# Sequence changes in a helical minibinder against a DUF4365 domain-containing protein

## Target, site and starting design

The target is a DUF4365 domain-containing protein from Bradyrhizobium; the sequence used may be one domain of it. The binder is a 68-residue minibinder. Structures and binding changes alike are computed, the latter from how a structure prediction model scored each variant's interface; nothing was measured.

Target sequence: MRPMFTVHAGEFLVGQHIETNFKDKRVWLPSKDTGVDLLVTNARNSRGITLQVKFSRDFLPIMKLAASTRKHLQACTWFSFDRSKIAQSPADFWVLVLLGFESKSRDYLVVKPEELLNRLDKLHGKTARHQVYVWVTDDHQAWLARGLSMAETKAIGEGSFGHRDRDVSRFLNNWSPIDRL

Starting design, the first template: QEELEEEMEDLMYALADAISMMRKAEARKAASSGDDADDNQYLIEYYRNMIRYLRREMAIVMYLLANQ

The predicted pose of the binder on its target:
């Protein structure tokens, strides 16, 4: 039984992942819901960062994708975010937990909320809600995928796709903000 | 409770968006041919499957909310 009142399963999994992979870091659970799910500190508690954790709602079935694309995709995830919550987030980073097909993989997009919002606004305008689709490939790329055409999805599968604002690969499994604590 | 109500809200917005995207693809398909029509048919089917999924999730959440 946990000593805290309530811990979301997703928050627990991210906290466990950090503790397992960064033995010299400490993970703290806030007792209040303030838009921060985790605090991570160095061993002396002299430096820290705050995380908001978001789990993908579900795994979307991949329908009628080109065989090359389907072969390379490890995850097709989606999230629904209130734009104001991204814009006003007190967290240093958002961790988007990306569940793979048949639960064969779990990946993390570690991104500053302002960086995520800037990309979403550029791609889709400043709407009250952002529907965020994140695709992960077996060669460790990640793409913001809402509204991709069939030709664009095919290019992802062939390794020829490029798009500055959709390319979130540098945030994929990038725990350097934790590692540097 | 509050988590279920937030989940329902997220699902409602996602459903409205998927319907809108499917309707846009339907309109574009009607105005196109060849490869462009195939692209829009792909999007129609993608969002149709997402709508089916979202409605199923909403039914589960509505059941849970009714039984609190």
């Amino acid at each position: 039984m946990r000593p805290m009142f309530t811990v979301h399963a997703g928050e627990f999994l991210v906290g466990q992942h950090i503790e397992t992979n960064f033995k010299d870091k400490r993970v703290w659970l806030p007792s209040k819901d303030t838009g921060v799910d985790l605090l991570v500190t160095n061993a002396r508690n002299s430096r820290g960062i705050t995380l908001q954790v978001k789990f993908s709602r579900d795994f979307l079935p991949i329908m009628k994708l080109a065989a090359s694309t389907r072969k390379h995709l490890q995850a097709c995830t989606w999230f629904s975010f209130d734009r104001s919550k991204i814009a006003q987030s007190p967290a240093d980073f958002w961790v988007l937990v990306l569940l793979g097909f048949e639960s064969k993989s779990r990946d993390y997009l570690v991104v500053k909320p302002e960086e995520l919002l800037n990309r979403l606004d550029k791609l889709h305008g400043k709407t009250a809600r952002h529907q965020v689709y994140v695709w992960v490939t077996d060669d460790h790329q990640a793409w913001l995928a809402r509204g991709l055409s069939m030709a664009e999805t095919k290019a992802i599968g062939e390794g020829s796709f490029g798009h500055r604002d959709r390319d979130v690969s540098r945030f994929l499994n990038n725990w350097s903000p934790i590692d540097r604590l | 409770q509050e988590e279920l109500e937030e989940e329902m809200e997220d699902l409602m917005y996602a459903l409205a968006d998927a319907i809108s995207m499917m309707r846009k693809a339907e309109a574009r398909k009607a105005a196109s041919s060849g490869d462009d029509a195939d692209d829009n048919q792909y999007l129609i089917e993608y969002y149709r499957n997402m709508i089916r999924y979202l409605r199923r999730e909403m039914a589960i959440v509505m059941y849970l909310l009714a039984n609190q």

The target site combines an exposed aromatic and aliphatic surface (Phe59, Leu60, Pro61, Trp78, Tyr133) with basic residues (Arg57, Arg129, Arg146, Lys154). The binder met it with two helices. In helix 1, Asp10 and Asp17 formed salt bridges with target arginines, Tyr13 lay against Arg129, and Leu11 and Ala14 contacted Trp78. In helix 2, Tyr42, Tyr46, Met50, Tyr53 and Leu54 supplied most of the contacts. Each design below was compared with the template, the best design up to that point.

## Tyr46Met

This change was in helix 2 of the binder, where Tyr46 packed against target Tyr133. Computed binding was essentially unchanged, and the template was kept. Met46 turned to target Met63 instead, and binder Asp39 gained a salt bridge with Lys154 while Met21 lost Arg146. Perhaps these gains and losses offset each other.

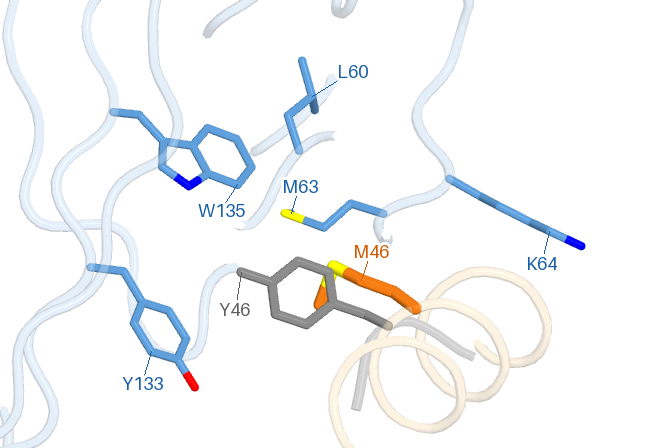
Close-up of Tyr46Met, with the old side chain gray, the new one orange and target residues Leu60, Met63, Lys64, Tyr133 and Trp135 blue. The close-ups each come from a single predicted structure, whose polar contacts are dashed; a bond that most other predictions lack is treated as absent in the text.

## Tyr53Asp

Binder Tyr53, also in helix 2, packed on target Trp78. The design with Asp53 was much less likely to bind, by the model, and was not carried forward. The interface was no longer placed with confidence. A likely reason is that a small, charged side chain is a poor partner for the large aromatic surface of Trp78.

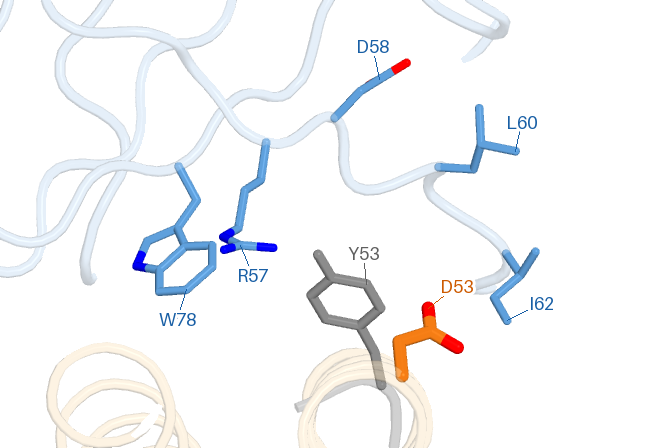
Close-up of Tyr53Asp near target residues Arg57, Asp58, Leu60, Ile62 and Trp78.

## Tyr13Ile

In helix 1, binder Tyr13 packed on target Arg129. Replacing it with isoleucine was predicted to weaken binding, so the template stood. The model gave no reliable placement for Ile13. Isoleucine is hydrophobic but has no aromatic ring, which may be what the positively charged Arg129 favored.

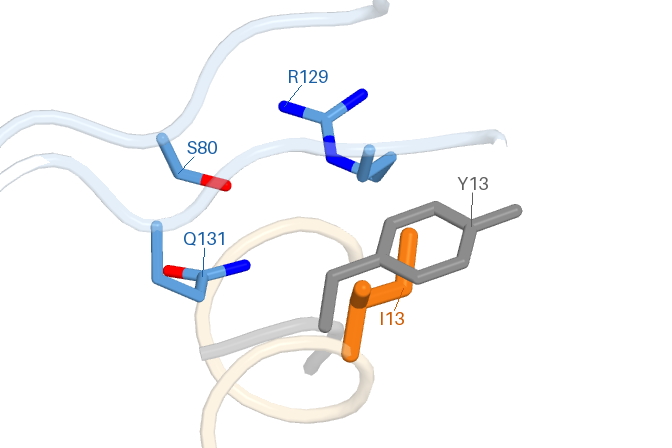
Close-up of Tyr13Ile beside target residues Ser80, Arg129 and Gln131.

## Tyr47Trp

Binder Tyr47 sat at the edge of the interface, with only marginal contact to target Tyr133, Arg146 and Gly147. With tryptophan there, the design was predicted to bind about as well as the template, which was retained. Trp47 did pack on Tyr133, but Met21 lost its contact with Arg146, a trade that may explain the lack of net gain.

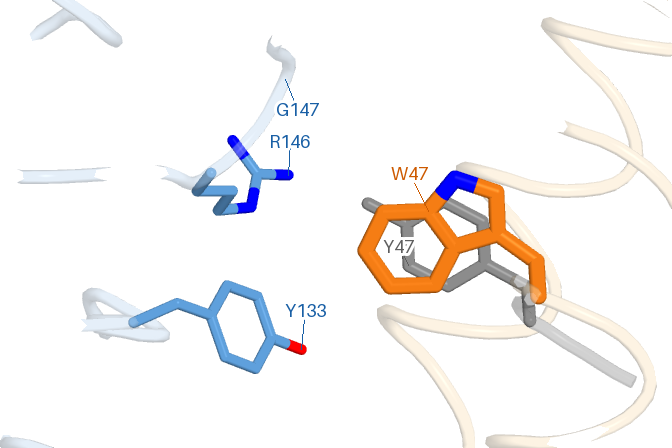
Close-up of Tyr47Trp with target residues Tyr133, Arg146 and Gly147.

## Tyr42Gln

Binder Tyr42, early in helix 2, packed on target Leu65, Ser149 and Met150. Its replacement by glutamine left predicted binding roughly level, and the template did not change. Gln42 made only slight contacts. Elsewhere, Asp39 gained a salt bridge with Lys154 and Leu43 reached Met150, while Asp10 lost Arg57 and Met21 lost Arg146. The tyrosine's contacts were apparently dispensable, or were compensated nearby.

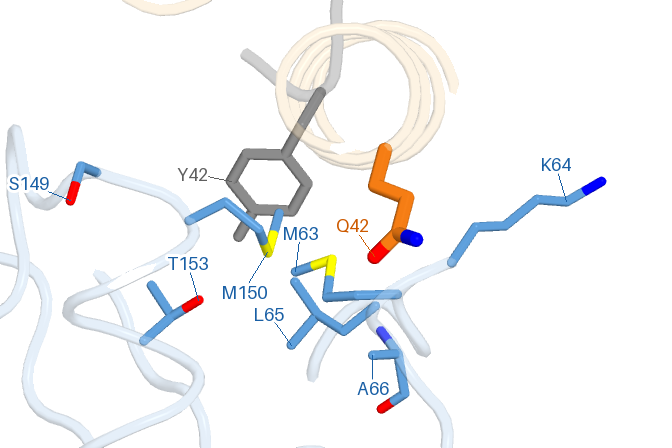
Close-up of Tyr42Gln around target residues Met63, Lys64, Leu65, Ala66, Ser149, Met150 and Thr153.

## Tyr13Glu + Ala14Trp + Met50Ser + Glu57Asn

Four binder positions changed together. Tyr13 packed on target Arg129, Ala14 on Trp78 and Met50 on Tyr133; Glu57 had no steady contact. The combination was predicted to diminish binding severely and was dropped. No confident interface remained, so the loss cannot be assigned to one change. Replacing small Ala14 with bulky tryptophan and hydrophobic Met50 with polar serine may both have contributed.

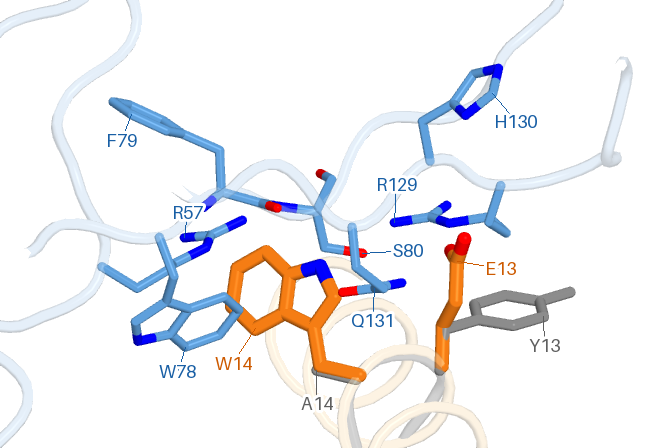
Close-up of Tyr13Glu and Ala14Trp, with the variant laid onto the earlier design's pose, near target residues Arg57, Trp78, Phe79, Ser80, Arg129, His130 and Gln131.

## Asp17Glu

Binder Asp17 packed on target Gln131 and formed a salt bridge with Arg146. Glutamate keeps the charge and adds one methylene group. The design was nevertheless less likely to bind, by the model, and the template remained in place. Glu17 had no confident placement. Since charge was conserved, the longer side chain is the probable cause.

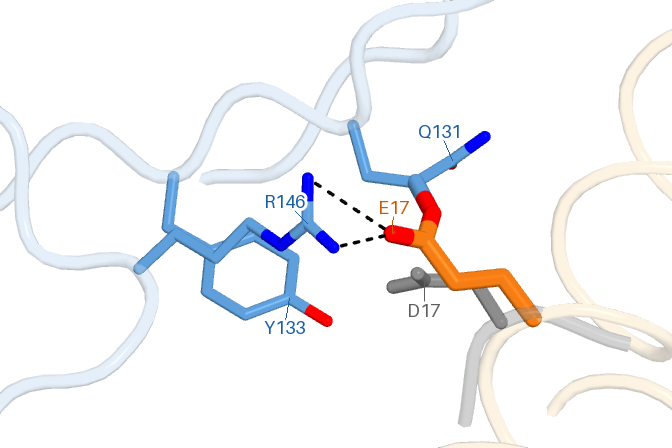
Close-up of Asp17Glu and target residues Gln131, Tyr133 and Arg146.

## Asp10Gly

Binder Asp10 formed salt bridges with target Arg57 and Arg129 and packed on Ser80. Computed binding went down with glycine, which was not adopted. The interface lost its confident placement. Glycine has no side chain and no negative charge to offer the two arginines, and this probably accounts for the loss.

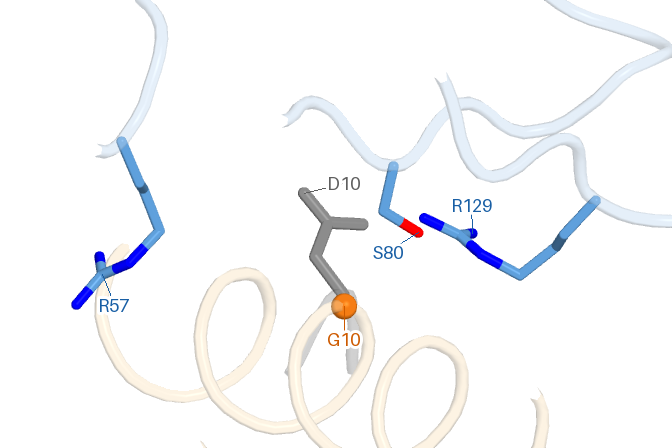
Close-up of Asp10Gly with target residues Ser80, Arg57 and Arg129.

## Tyr13Asp

This design placed an acidic residue at position 13, where the binder's tyrosine packed on target Arg129. It was predicted to bind worse than the template, which was kept. Asp13 was not confidently placed. Opposite charge alone apparently did not make up for the lost aromatic ring, in keeping with the isoleucine result.

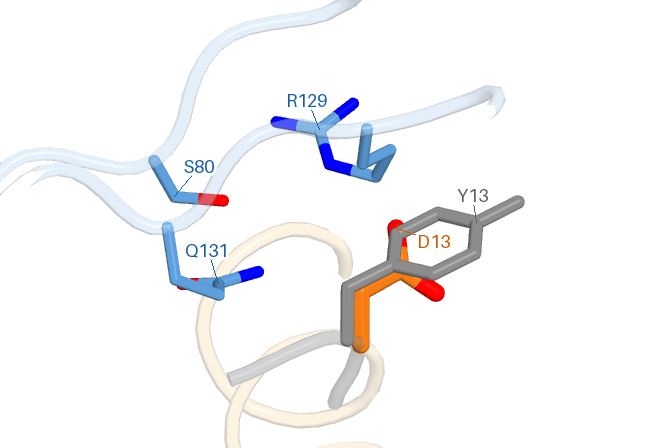
Close-up of Tyr13Asp at target residues Ser80, Arg129 and Gln131.

## Met50Phe

Binder Met50, in the middle of helix 2, packed on target Tyr133. Phenylalanine at this position was predicted to strengthen binding by a large margin, and the design became the new template. Phe50 packed on Phe59 and Trp78 as well as Tyr133. Tyr53 also gained a hydrogen bond to Trp78, and Glu3 a contact with Val7. The likely reason is that an aromatic side chain suits this cluster of target aromatics.

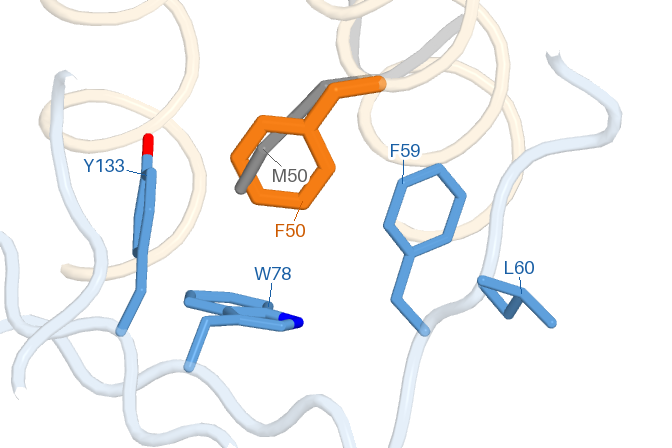
Close-up of Met50Phe among target residues Phe59, Leu60, Trp78 and Tyr133.

## Glu3Val + Glu7Asp + Tyr42Gln + Leu43Tyr

In the new template, binder Glu3 contacted target Val7 and hydrogen-bonded to His8, Glu7 packed on Pro3, Tyr42 packed on Leu65, Ser149 and Met150, and Leu43 made slight contact with Leu148. Together, the four changes were predicted to weaken binding, and none was retained. Tyr43 gained packing and backbone hydrogen bonds around Leu148 to Met150, and Asp7 a salt bridge with Arg57, but Val3 and Gln42 made only weak contacts. The loss of the Glu3 hydrogen bond may have mattered; the design does not isolate it.

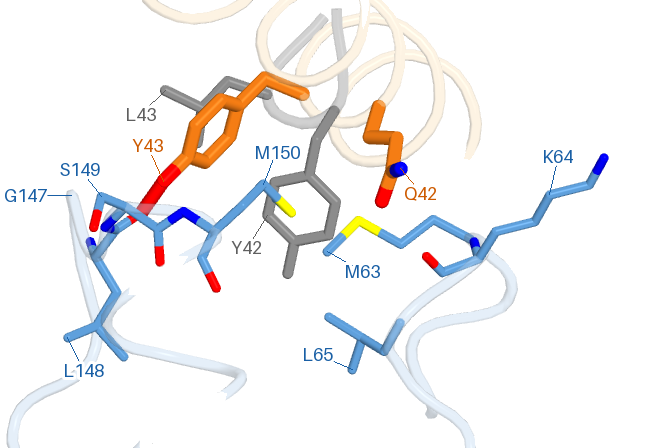
Close-up of Tyr42Gln and Leu43Tyr near target residues Met63, Lys64, Leu65, Gly147, Leu148, Ser149 and Met150.

## Met21Leu + Tyr42Met + Asn49Gly + Tyr53Gln

Here binder Met21 packed on target Arg146, Tyr42 on Leu65, Ser149 and Met150, and Tyr53 on Phe59 and Trp78 with a hydrogen bond to Trp78. Asn49 hydrogen-bonded to the backbone of Ile62. The combination was more likely to bind, by the model, and all four changes entered the template. Leu21 touched Tyr133 and Arg146, Met42 kept Met150, and Gly49 made little contact. Gln53 packed on Leu60 and hydrogen-bonded to the backbone of Asp58 and Leu60. Those polar contacts may have helped, but the gain belongs to the set.

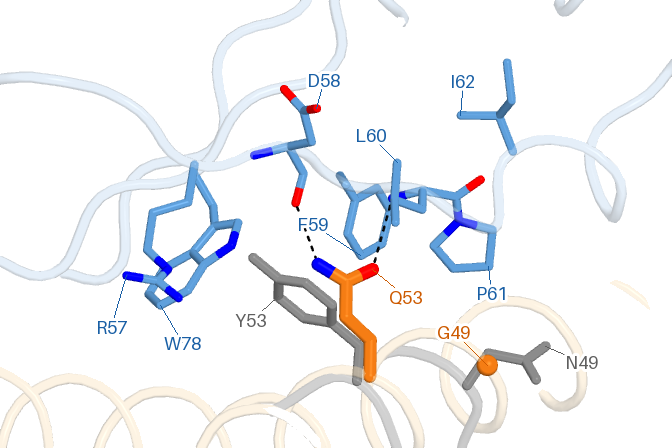
Close-up of Tyr53Gln and Asn49Gly with target residues Arg57, Asp58, Phe59, Leu60, Pro61, Ile62 and Trp78.

## Tyr46Met in the updated template

The surroundings of binder Tyr46 had changed: it now packed on target Phe59, Lys64 and Leu65. This time, methionine was predicted to boost binding, and it was carried forward. Met46 kept only Phe59, while Phe50 gained Pro61. A slimmer, flexible hydrophobic side chain may fit better beside Phe50, although the contact count at position 46 itself fell.

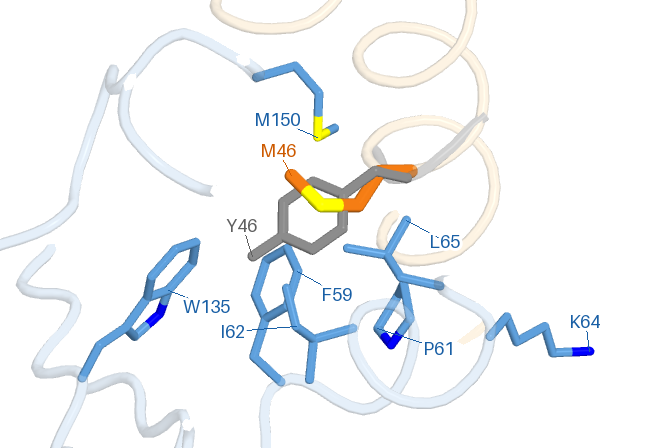
Close-up of Tyr46Met in the updated template, with target residues Phe59, Pro61, Ile62, Lys64, Leu65, Trp135 and Met150.

## Leu43Phe

Binder Leu43 packed on target Met150. Phenylalanine produced no appreciable change in computed binding, and the template stayed as it was. Phe43 moved to Gly147 and Leu148, and Met46 reached Met150. Asp39 exchanged its salt bridge with Lys154 for hydrogen bonds to the backbone of Met150 and Ala151. The new contacts probably did no more than replace the old.

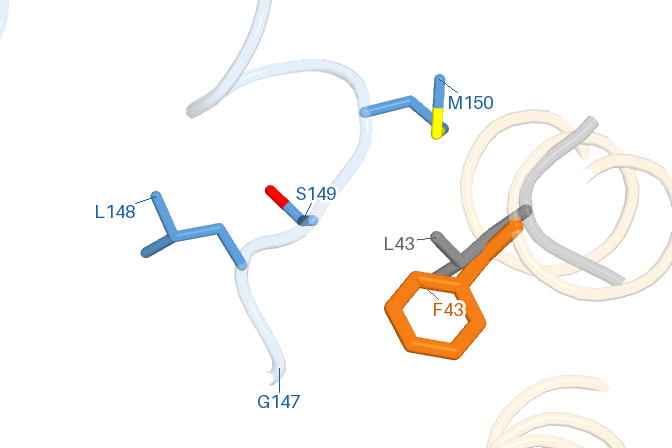
Close-up of Leu43Phe by target residues Gly147, Leu148, Ser149 and Met150.

## Glu7Asp + Asp17Glu + Leu21Val + Leu43Pro

Binder Glu7 made slight contact with target Arg57; Asp17 packed on Gln131 and bridged to Arg146; Leu21 packed on Tyr133 and Arg146; and Leu43 packed on Met150. Predicted binding fell sharply with all four changed, and the design was set aside. None of the new residues was confidently placed. Proline commonly disrupts helices, and Asp17Glu had already been unfavorable alone, so either could have contributed.

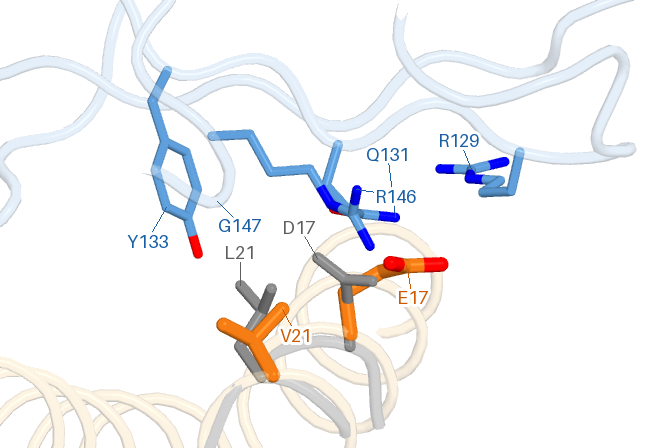
Close-up of Asp17Glu and Leu21Val, with the variant laid onto the earlier design's pose, near target residues Arg129, Gln131, Tyr133, Arg146 and Gly147.

## Arg28Lys

Binder Arg28, near the end of helix 1, had no steady contact with the target. With lysine, the design was predicted to bind about equally well, and the change was not adopted. Lys28 also lacked a steady contact. Conserved positive charge away from the interface would be expected to matter little.

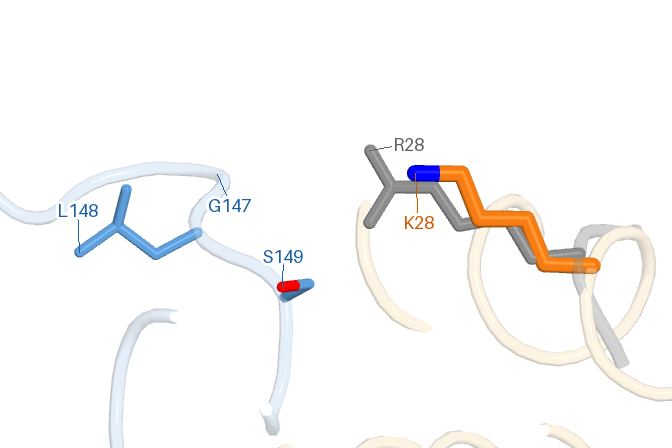
Close-up of Arg28Lys and the nearby target residues Gly147, Leu148 and Ser149.

## Final design

The best design was the template carrying Met21Leu, Tyr42Met, Tyr46Met, Asn49Gly, Met50Phe and Tyr53Gln. It was much more likely to bind than the starting design, by the model, with a confidently predicted interface.

Final sequence: QEELEEEMEDLMYALADAISLMRKAEARKAASSGDDADDNQMLIEMYRGFIRQLRREMAIVMYLLANQ

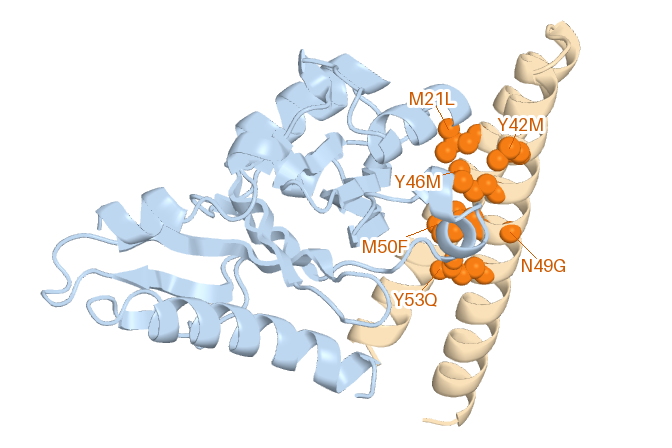
The whole final complex, with the target pale blue, the binder pale orange and the side chains that differ from the starting design shown as orange spheres.

## What this target wants from a binder

The predictions favor a helix 1 that presents acidic residues to the target's arginines. Asp10 faced Arg129, and its replacement by glycine was unfavorable. Asp17 faced Arg146, and even glutamate was a poor substitute. Between them, position 13 favored tyrosine against Arg129: isoleucine and aspartate each weakened predicted binding, and glutamate appeared only in a failed combination.

In helix 2, position 50 carried the clearest lesson: a large aromatic side chain suited the pocket lined by target Phe59, Pro61, Trp78 and Tyr133. Position 46 favored methionine once its surroundings had changed, but not before. At position 53, aspartate was strongly unfavorable, whereas glutamine, able to hydrogen-bond near Asp58 and Leu60, was accepted as part of a favorable set; its own share is unknown. Leu11, Ala14 and Leu54 kept hydrophobic contact with Trp78 throughout the accepted designs, though only Ala14 was varied, and only in combination.

Positions 42 and 43 looked tolerant, since Tyr42Gln and Leu43Phe alone changed little. The predictions advise against losing acidic charge at position 10, lengthening the acid at position 17, or placing a charge against Trp78 at position 53. They also suggest that added contacts, as with Trp47, do not by themselves improve predicted binding.